Q: The target is a lipocalin-like protein from Chitinophagaceae, and the design is a 91-residue minibinder.

Target: MKKLLLLILLPLLAATTGCKKMIEKKIEAELMNAITSGAWYVEHYRENATDITASFNDYEFRFQRDGTVQGLRNGHEPDKGTWQGNLENASISALFPTATDPLKKVNGHWKITDSYMDYVEAEMSIQGGKNILHLRKK

Starting binder: NHHHDSLEKFLHPGNNHLIIQIVVKLMIEAIEAMISALKENPALYRELIEDEDDEDDEEMERASAAFIEELEQFQQLLPLYLKNMEIAAQQ

Backbone model:
């Protein structure tokens, strides 16, 4: 029954070709809302084989619709950066141009390996291995 | 046809759970709008089912009310489904 009702409602939502584009815009808007709402903290960071999550304990990130991101340390703004997402290839790039470690380690191009409205798993290739980053909403 | 601009273009392994959550959220909103529309305009149900038979108004009213009840039941279930996905994300 539940699967049958879903099968009926989905066609109703996409009743015309024009509705496809409207639904896509709504999905993109909801994605932007999810990313830019609230604050994200580092649940896990593995630099190659080394877990460095504790280095980020004091940090949170707030993404803005204008492509800026704030890296706050203990509620203060230690740095301002930029971010860009690409939904079609499931990636996010971030750059804090004047950051030092540990914040500097967030800079780069991240491939999203799993995501939810309030949780993201990402990885970045580096020379000799990869970095793993898990972000969660507070 | 050339429909590469559908939801399929967003379906990457990294996006799957997120897209499902968003679609369910959008469905909740659509169900709410449908319930409101059907309550405001009872004749809308007759148009929705595309029925050319001339059933009496009392029978059509009962059918519409039954459909609204089904939608309201689904409206109660979908938020629980989203919560279950949120719980799964923490495991």
């Amino acid at each position: 029954m539940k699967k049958l009702l879903l099968l009926i409602l989905l066609p109703l939502l996409a009743a015309t070709t024009g509705c496809k584009k409207m639904i896509e815009k709504k999905i993109e808007a909801e994605l932007m809302n999810a990313i830019t709402s609230g604050a994200w903290y580092v649940e896990h960071y593995r630099e190659n084989a080394t877990d460095i999550t504790a280095s980020f304990n004091d940090y949170e990130f707030r993404f803005q619709r204008d492509g800026t991101v704030q890296g706050l340390r203990n509620g203060h703004e230690p740095d301002k950066g930029t971010w860009q997402g690409n939904l079609e290839n499931a990636s996010i790039s971030a750059l804090f141009p004047t950051a030092t470690d540990p914040l500097k380690k967030v800079n780069g191009h991240w491939k999203i390996t799993d995501s939810y409205m309030d949780y993201v798993e990402a990885e970045m290739s580096i020379q000799g291995g990869k970095n793993i980053l898990h972000l969660r909403k507070k | 046809n050339h429909h590469h601009d559908s939801l399929e273009k967003f379906l990457h392994p990294g996006n799957n759970h997120l897209i499902i959550q968003i679609v369910v959220k959008l469905m909740i909103e659509a169900i709410e709008a449908m319930i409101s529309a059907l309550k405001e305009n009872p004749a809308l149900y007759r148009e929705l089912i595309e029925d050319e038979d001339d059933e009496d108004d009392e029978e059509m009213e009962r059918a519409s009310a039954a459909f609204i009840e089904e939608l309201e039941q689904f409206q109660q279930l979908l938020p629980l489904y989203l919560k279950n996905m949120e719980i799964a994300a923490q495991q």

Where is the site?

A: It spans the target's N-terminal helical region and nearby strands and loops. The binder's second helix lies against target Ile27, Leu31 and Ser115 to Met117, while its first helix meets target Glu24 and Glu28. All structures and binding changes here are computed predictions, not experimental observations.

Q: What does Glu86→Asp do? This fourth-helix binder residue has no stable target contact.

A: It is predicted to weaken binding, so the starting design remains the baseline, the best so far. The mutant cannot be placed reliably on the target, and the contacts don't explain why.

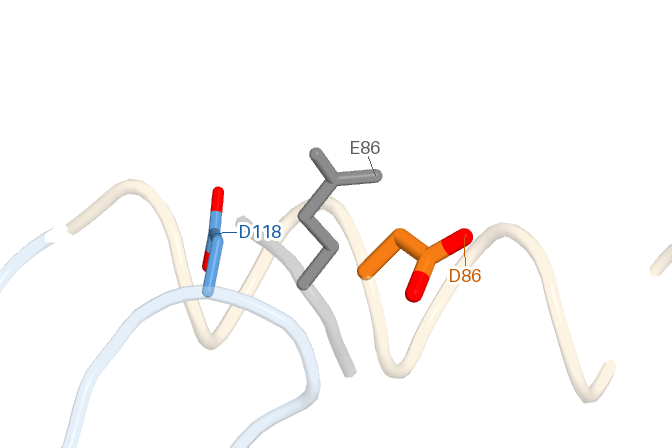
Binder Glu86→Asp near target Asp118, with the old side chain gray, the new one orange and the target blue. Dashes in these pictures mark polar contacts in a single prediction; only those that persist from model to model count as bonds in the text.

Q: What about Gly14→Ala with Glu72→Gln? Binder Gly14, in the second helix, hydrogen-bonds through its backbone to target Ser115; Glu72, in the fourth, has no lasting contact.

A: Predicted affinity is higher, and this becomes the baseline. Ala14 keeps those bonds and adds packing against target Ile112 and Thr113, while binder Asn15 gains a hydrogen bond to target Ser115. The methyl group may fill a small gap, though neither replacement is tested alone.

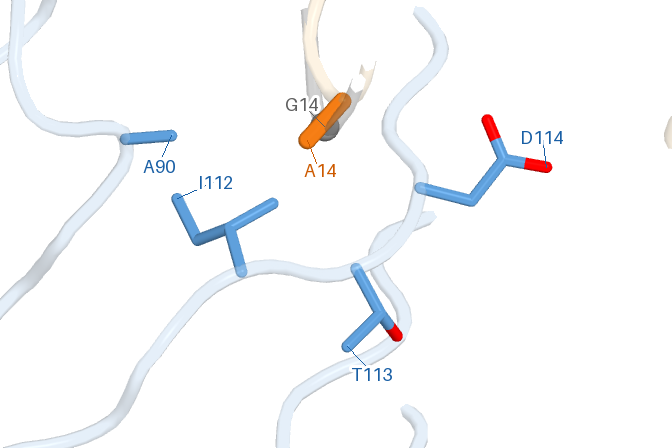
Binder Gly14→Ala beside target Ala90, Ile112, Thr113 and Asp114.

Q: And Lys9→Thr, Leu26→Arg and Glu29→Ser? Binder Lys9 forms salt bridges with target Glu24 and Glu28. Binder Leu26 touches target Lys26, Ile27 and Glu30, and binder Glu29 sits near that same glutamate.

A: This mutant is much less likely to bind, by the model, and is dropped. No dependable pose emerges. Losing salt bridges and putting arginine beside a lysine may outweigh any relief of acid-to-acid repulsion.

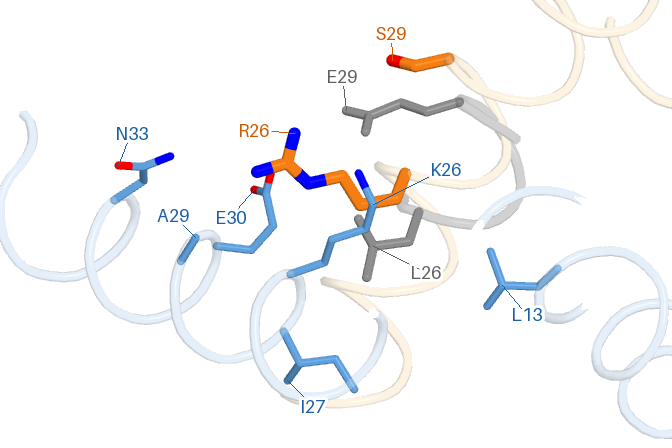
Binder Leu26→Arg and Glu29→Ser, overlaid on the earlier pose, near target Lys26, Ile27 and Glu30.

Q: How do Phe10→Leu, Ala14→Gly and Met85→Ile fare? Binder Phe10 rests on target Glu24, Ile27, Glu28 and Leu87. Binder Ala14 meets target Ile112 and Thr113, and Met85 grazes target Tyr116.

A: They are predicted to weaken binding greatly, so the baseline stands. The model finds no convincing arrangement. Removing both the ring and the methyl plausibly costs packing at separate patches.

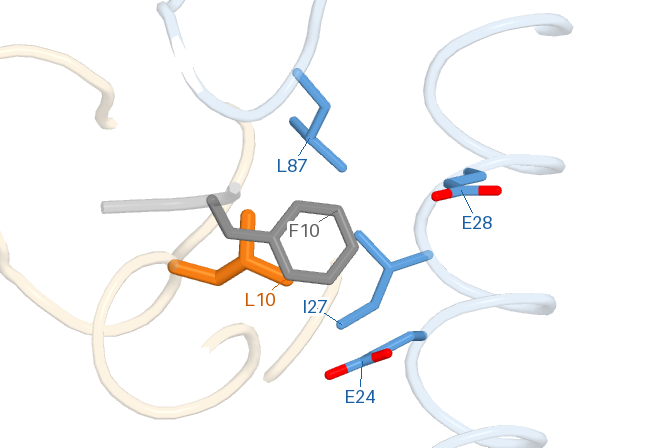
Binder Phe10→Leu among target Glu24, Ile27, Glu28 and Leu87.

Q: What of His4→Ala, Leu18→Met and Leu71→Met? Binder Leu18 nestles against target Leu31 and Ser115 to Met117, while His4 and Leu71 only brush target Glu24 and Leu12, respectively.

A: Predicted affinity is lower, and none is kept. Met18 retains the backbone bond to target Ser115 but loses target Met117, and binder Asn15 loses its bond to that serine. Branched leucine may fit here more snugly than flexible methionine.

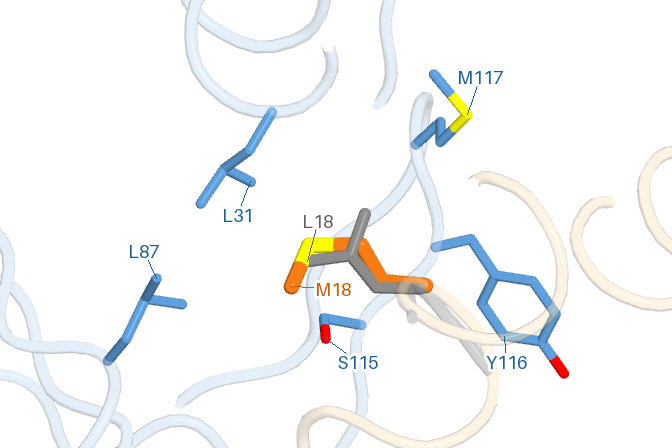
Binder Leu18→Met with target Leu31, Ser115, Tyr116 and Met117.

Q: And Ser6→Asp with Gln21→Glu? Binder Ser6, in a loop, has no regular partner. Gln21 lies against target Tyr116 and Met117, hydrogen-bonding to the latter's backbone.

A: The pair is predicted to weaken binding sharply and is discarded. Its placement is uncertain. Extra negative charge may suit the site's acidic residues poorly, but either replacement could be responsible.

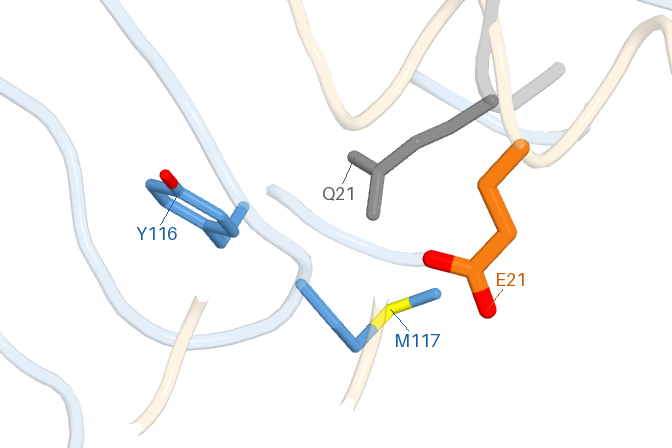
Binder Gln21→Glu beside target Tyr116 and Met117.

Q: What happens with Asn15→Phe and Gln76→Val? Binder Asn15 hydrogen-bonds to target Ser115 and the backbone of target Leu87; Gln76 makes no persistent contact.

A: Predicted affinity is about the same, so the baseline stays. Phe15 settles against target Leu87 and Ala90, perhaps trading hydrogen bonds for hydrophobic contact of similar worth.

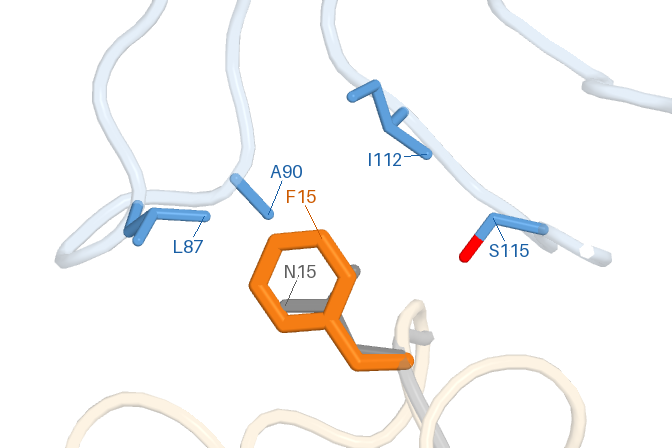
Binder Asn15→Phe near target Leu87, Ala90, Ile112 and Ser115.

Q: Suppose Asn15→Phe comes with Ala30→Tyr and Ile68→Lys? Binder Asn15 has those same bonds, Ala30 touches target Leu13, and Ile68 has no fixed partner.

A: This combination is predicted to strengthen binding and becomes the baseline. Phe15 again meets target Leu87 and Ala90, and Tyr30 lies against target Lys26. The binder shifts, bringing its Leu7 and Gln73 onto target Ile23. Since Phe15 brings no net gain in the previous mutant, its companions probably matter.

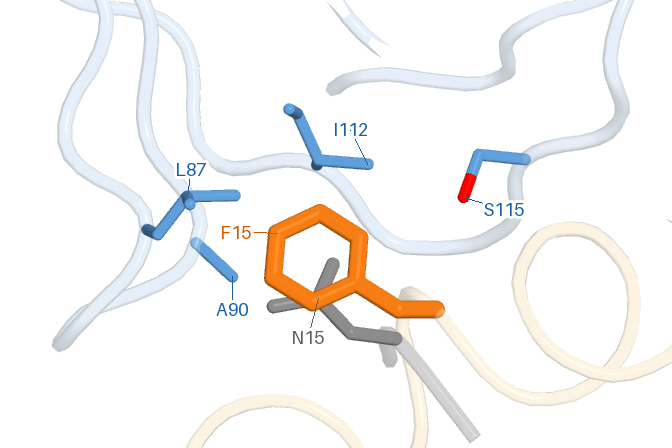
Binder Asn15→Phe amid target Leu87, Ala90, Ile112 and Ser115.

Q: What does Gln21→Glu do alone? Binder Gln21 still contacts target Tyr116 and Met117.

A: It leaves predicted affinity essentially unchanged and is not adopted. Glutamate keeps the packing and the backbone bond. That casts suspicion on Ser6→Asp in the earlier pair, although the baseline has since changed.

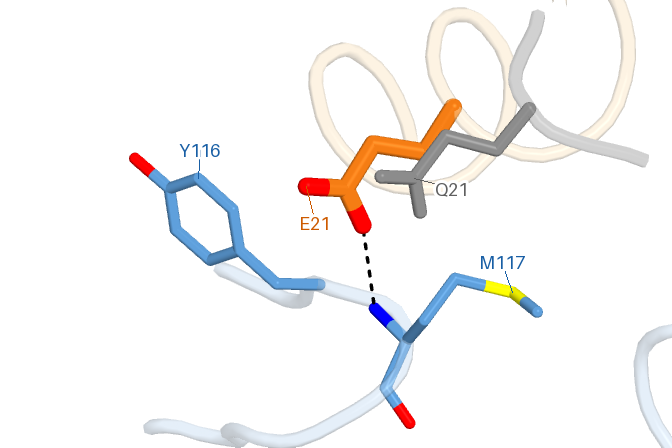
Binder Gln21→Glu next to target Tyr116 and Met117.

Q: And Ala14→Ser, Phe15→Met and His17→Thr? Binder Ala14 touches target Ile112 and Thr113, Phe15 covers target Leu87 and Ala90, and His17 hydrogen-bonds to target Asp114 and Tyr116.

A: By the model, this mutant is less likely to bind, and it is set aside. Ser14 adds a hydrogen bond to target Ile112's backbone, and Met15 exchanges target Leu87 for Ile112. Thr17 still touches target Tyr116 but lacks histidine's hydrogen bonds, perhaps because it is too short; that may contribute to the loss.

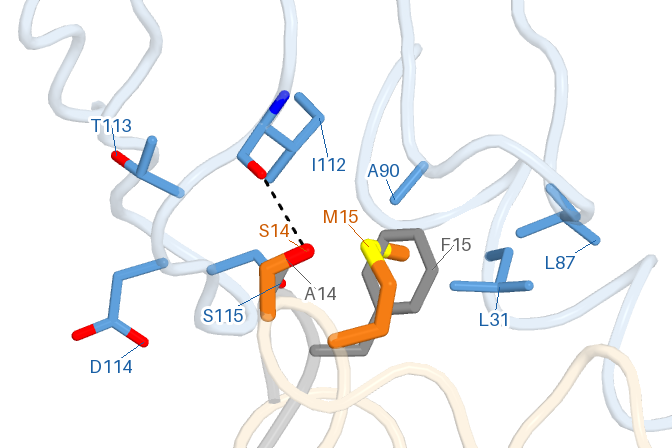
Binder Ala14→Ser and Phe15→Met near target Leu87, Ala90, Ile112 and Thr113.

Q: How about Leu18→Phe with Ile22→Phe? Both binder residues contact target Leu31 and Met117, and Ile22 also reaches target Ile27 and Glu30.

A: Predicted affinity is far lower, so neither stays. Both rings find contacts, but Phe22 loses target Leu31, and binder Phe10 and Ala14 each lose some packing. The middle of the interface may be too tight for this much bulk.

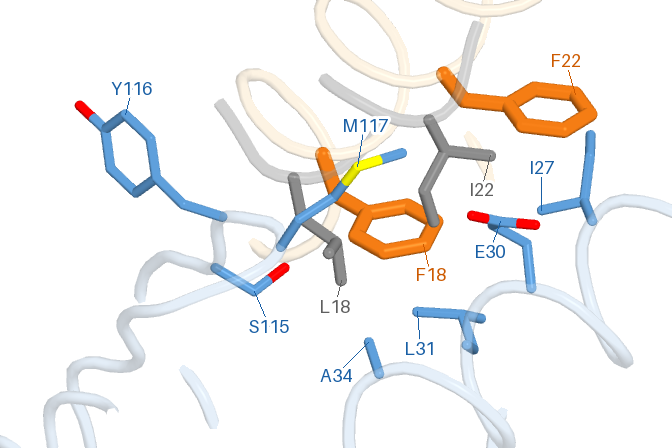
Binder Leu18→Phe and Ile22→Phe against target Ile27, Glu30, Leu31 and Met117.

Q: What about Gln21→Tyr and Gln73→Met? Binder Gln21 adjoins target Tyr116 and Met117, while Gln73, in the fourth helix, touches target Met22 and Ile23.

A: The mutant is about as likely to bind, by the model, and the baseline holds. Met73 additionally reaches target Cys19 and Lys26, whereas Tyr21 loses target Tyr116 and the bond to Met117's backbone. Gain and loss may cancel.

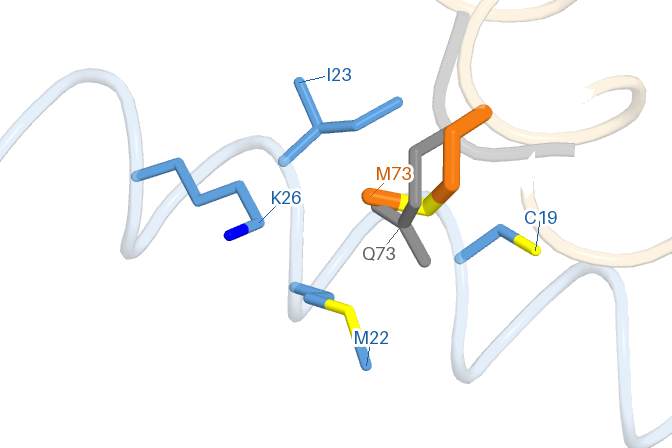
Binder Gln73→Met among target Cys19, Met22, Ile23 and Lys26.

Q: And Leu26→Ile? Binder Leu26 currently leans on target Lys26 and Glu30.

A: Predicted affinity hardly moves, so leucine stays. Isoleucine keeps both partners and adds target Ile27, suggesting that either similarly sized hydrophobic side chain fits.

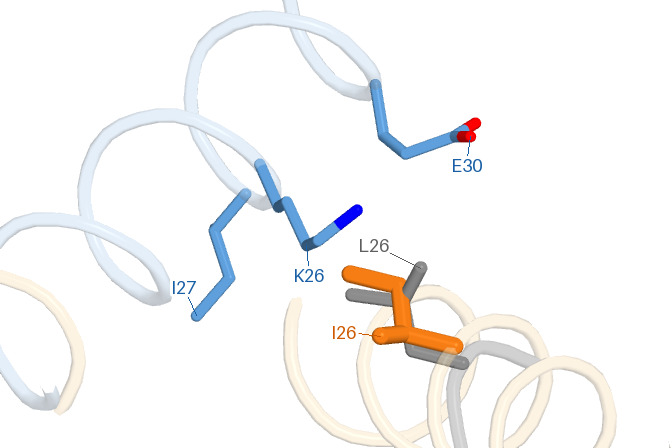
Binder Leu26→Ile beside target Lys26, Ile27 and Glu30.

Q: What follows from Ala14→Val, Ile49→Ala and Leu80→Phe? Binder Ala14 faces target Ile112 and Thr113. Ile49, in the third helix, touches target Lys3, Leu4 and Leu7, and binder Leu80 skims target Ile27.

A: Together they are predicted to weaken binding substantially and are rejected. Val14 keeps alanine's contacts, but Ala49 and Phe80 hold none. The binder moves, and its Gln73 leaves target Met22 and Ile23. Branched valine could be crowding the strand, though the cause isn't isolated.

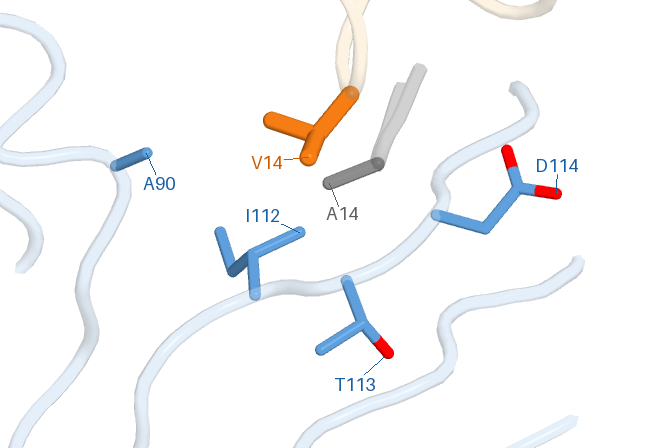
Binder Ala14→Val near target Ala90, Ile112, Thr113 and Asp114.

Q: What about Ile49→Lys alone, at the binder position touching target Lys3, Leu4 and Leu7?

A: Predicted affinity is similar, and the baseline is retained. Lysine gives up those contacts, so they probably contribute little. That also makes their loss an unlikely explanation for the previous mutant.

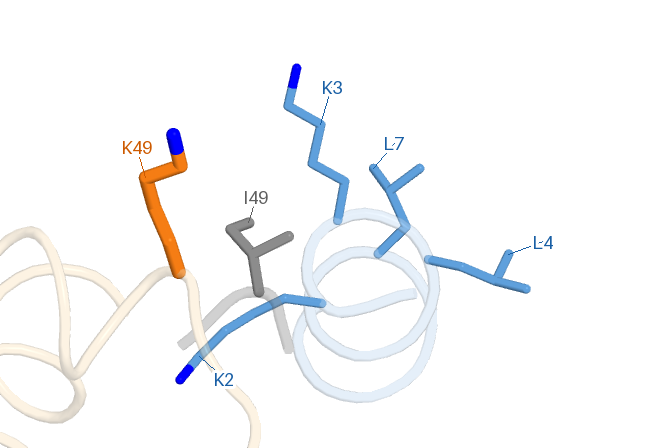
Binder Ile49→Lys near target Lys2, Lys3, Leu4 and Leu7.

Q: And Leu7→Glu, Glu69→Thr and Gln75→Lys? Binder Leu7 sits against target Lys20, Ile23 and Glu24. Binder Glu69 grazes target Met22, while Gln75 touches target Pro11 and Leu12 and bonds to target Ile8's backbone.

A: Binding is far less likely, by the model, and none carries forward. None of the new residues engages the target steadily, and salt bridges from binder Asp5 to target Lys20 and binder Lys9 to target Glu24 vanish. Repulsion between the new glutamate and target Glu24 is one plausible cause.

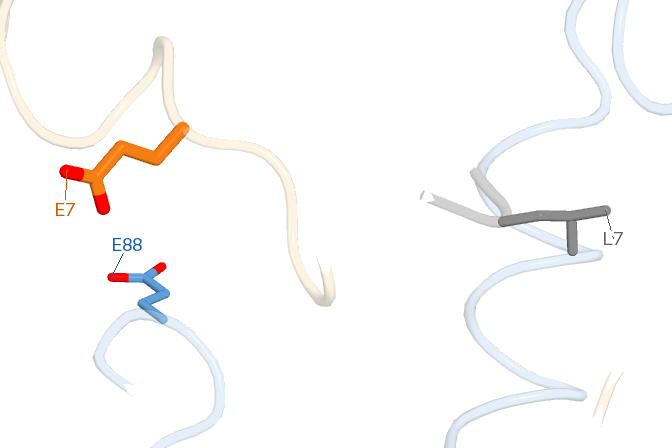
Binder Leu7→Glu near target Glu88, with the old binder overlaid on the new pose.

Q: What does Asn16→Ala do? This second-helix binder residue has no consistent target contact.

A: It is predicted to strengthen binding and joins the baseline. Ala16 has no steady partner either, but binder Phe15 now reaches target Ile112, and binder Leu71 meets target Leu7. Alanine favors helices more than asparagine does, so it may help indirectly by steadying this segment.

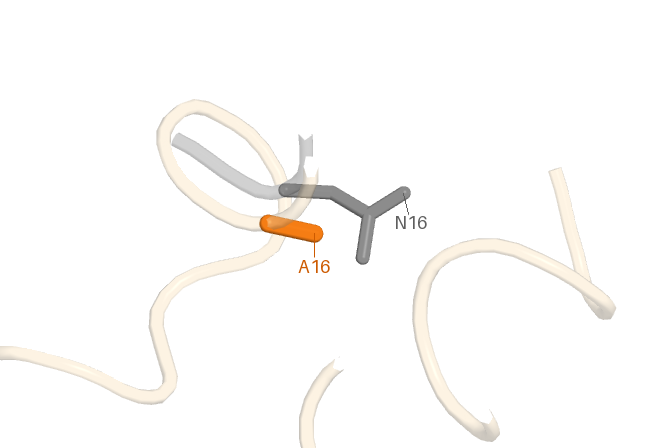
Binder Asn16→Ala, with no target residue close enough to draw.

Q: And Phe10→Leu with Gln21→Glu? Binder Phe10 spans target Glu24, Ile27 and Glu28; binder Gln21 meets target Tyr116 and Met117.

A: Predicted affinity is lower, and the baseline stands. Glu21 preserves its contacts, but Leu10 reaches only target Ile27. Because Gln21→Glu alone is neutral on the preceding baseline, losing the broad ring is the likelier cause.

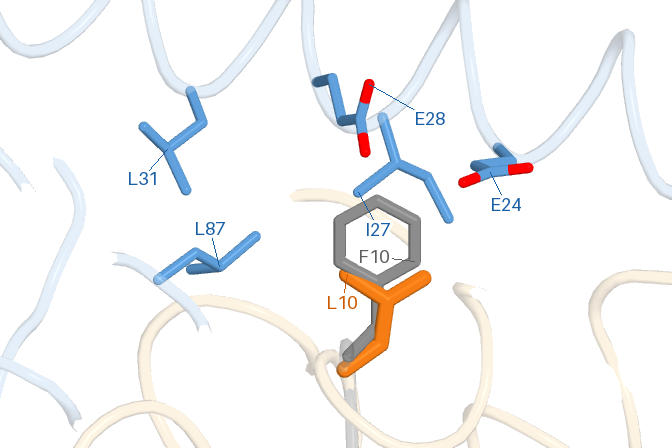
Binder Phe10→Leu with target Glu24, Ile27, Glu28, Leu31 and Leu87.

Q: Which design comes out best?

A: The one carrying Gly14→Ala, Asn15→Phe, Asn16→Ala, Ala30→Tyr, Ile68→Lys and Glu72→Gln. Its predicted affinity is far higher than the starting binder's, and its interface is modelled confidently.

Final binder: NHHHDSLEKFLHPAFAHLIIQIVVKLMIEYIEAMISALKENPALYRELIEDEDDEDDEEMERASAAFKEELQQFQQLLPLYLKNMEIAAQQ

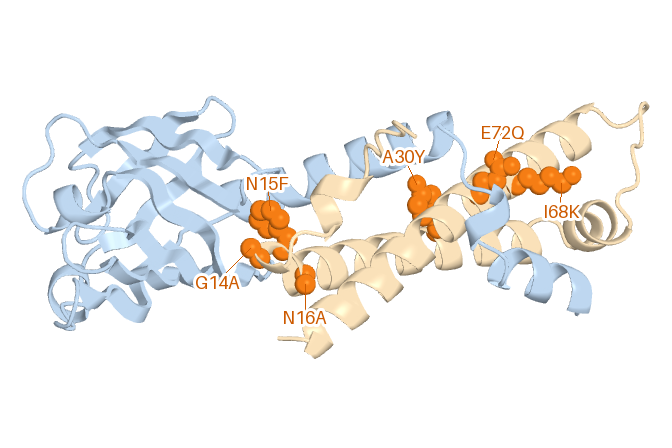
The whole final complex, with the target pale blue, the binder pale orange and side chains differing from the start as orange spheres.

Q: What does this target want from a binder?

A: The predictions favor a helix fitted closely against target Ile112 to Met117, with backbone bonds from binder positions 14 and 18 to target Ser115. Along that binder helix, they favor small Ala14, hydrophobic Phe15, helix-forming Ala16, hydrogen-bonding His17, aliphatic Leu18 and Ile22, and possibly aromatic Tyr30. In the binder's first helix, they favor hydrophobic Leu7, aromatic Phe10 and positive Lys9 around target Glu24 and Glu28.

Binder positions 21, 26 and 49 tolerate the single replacements tried. The predictions argue against paired rings at 18 and 22, shrinking Phe10, and adding acids at 6 or 7, though these warnings, like most of the preferences, are inferred from mutants with several replacements.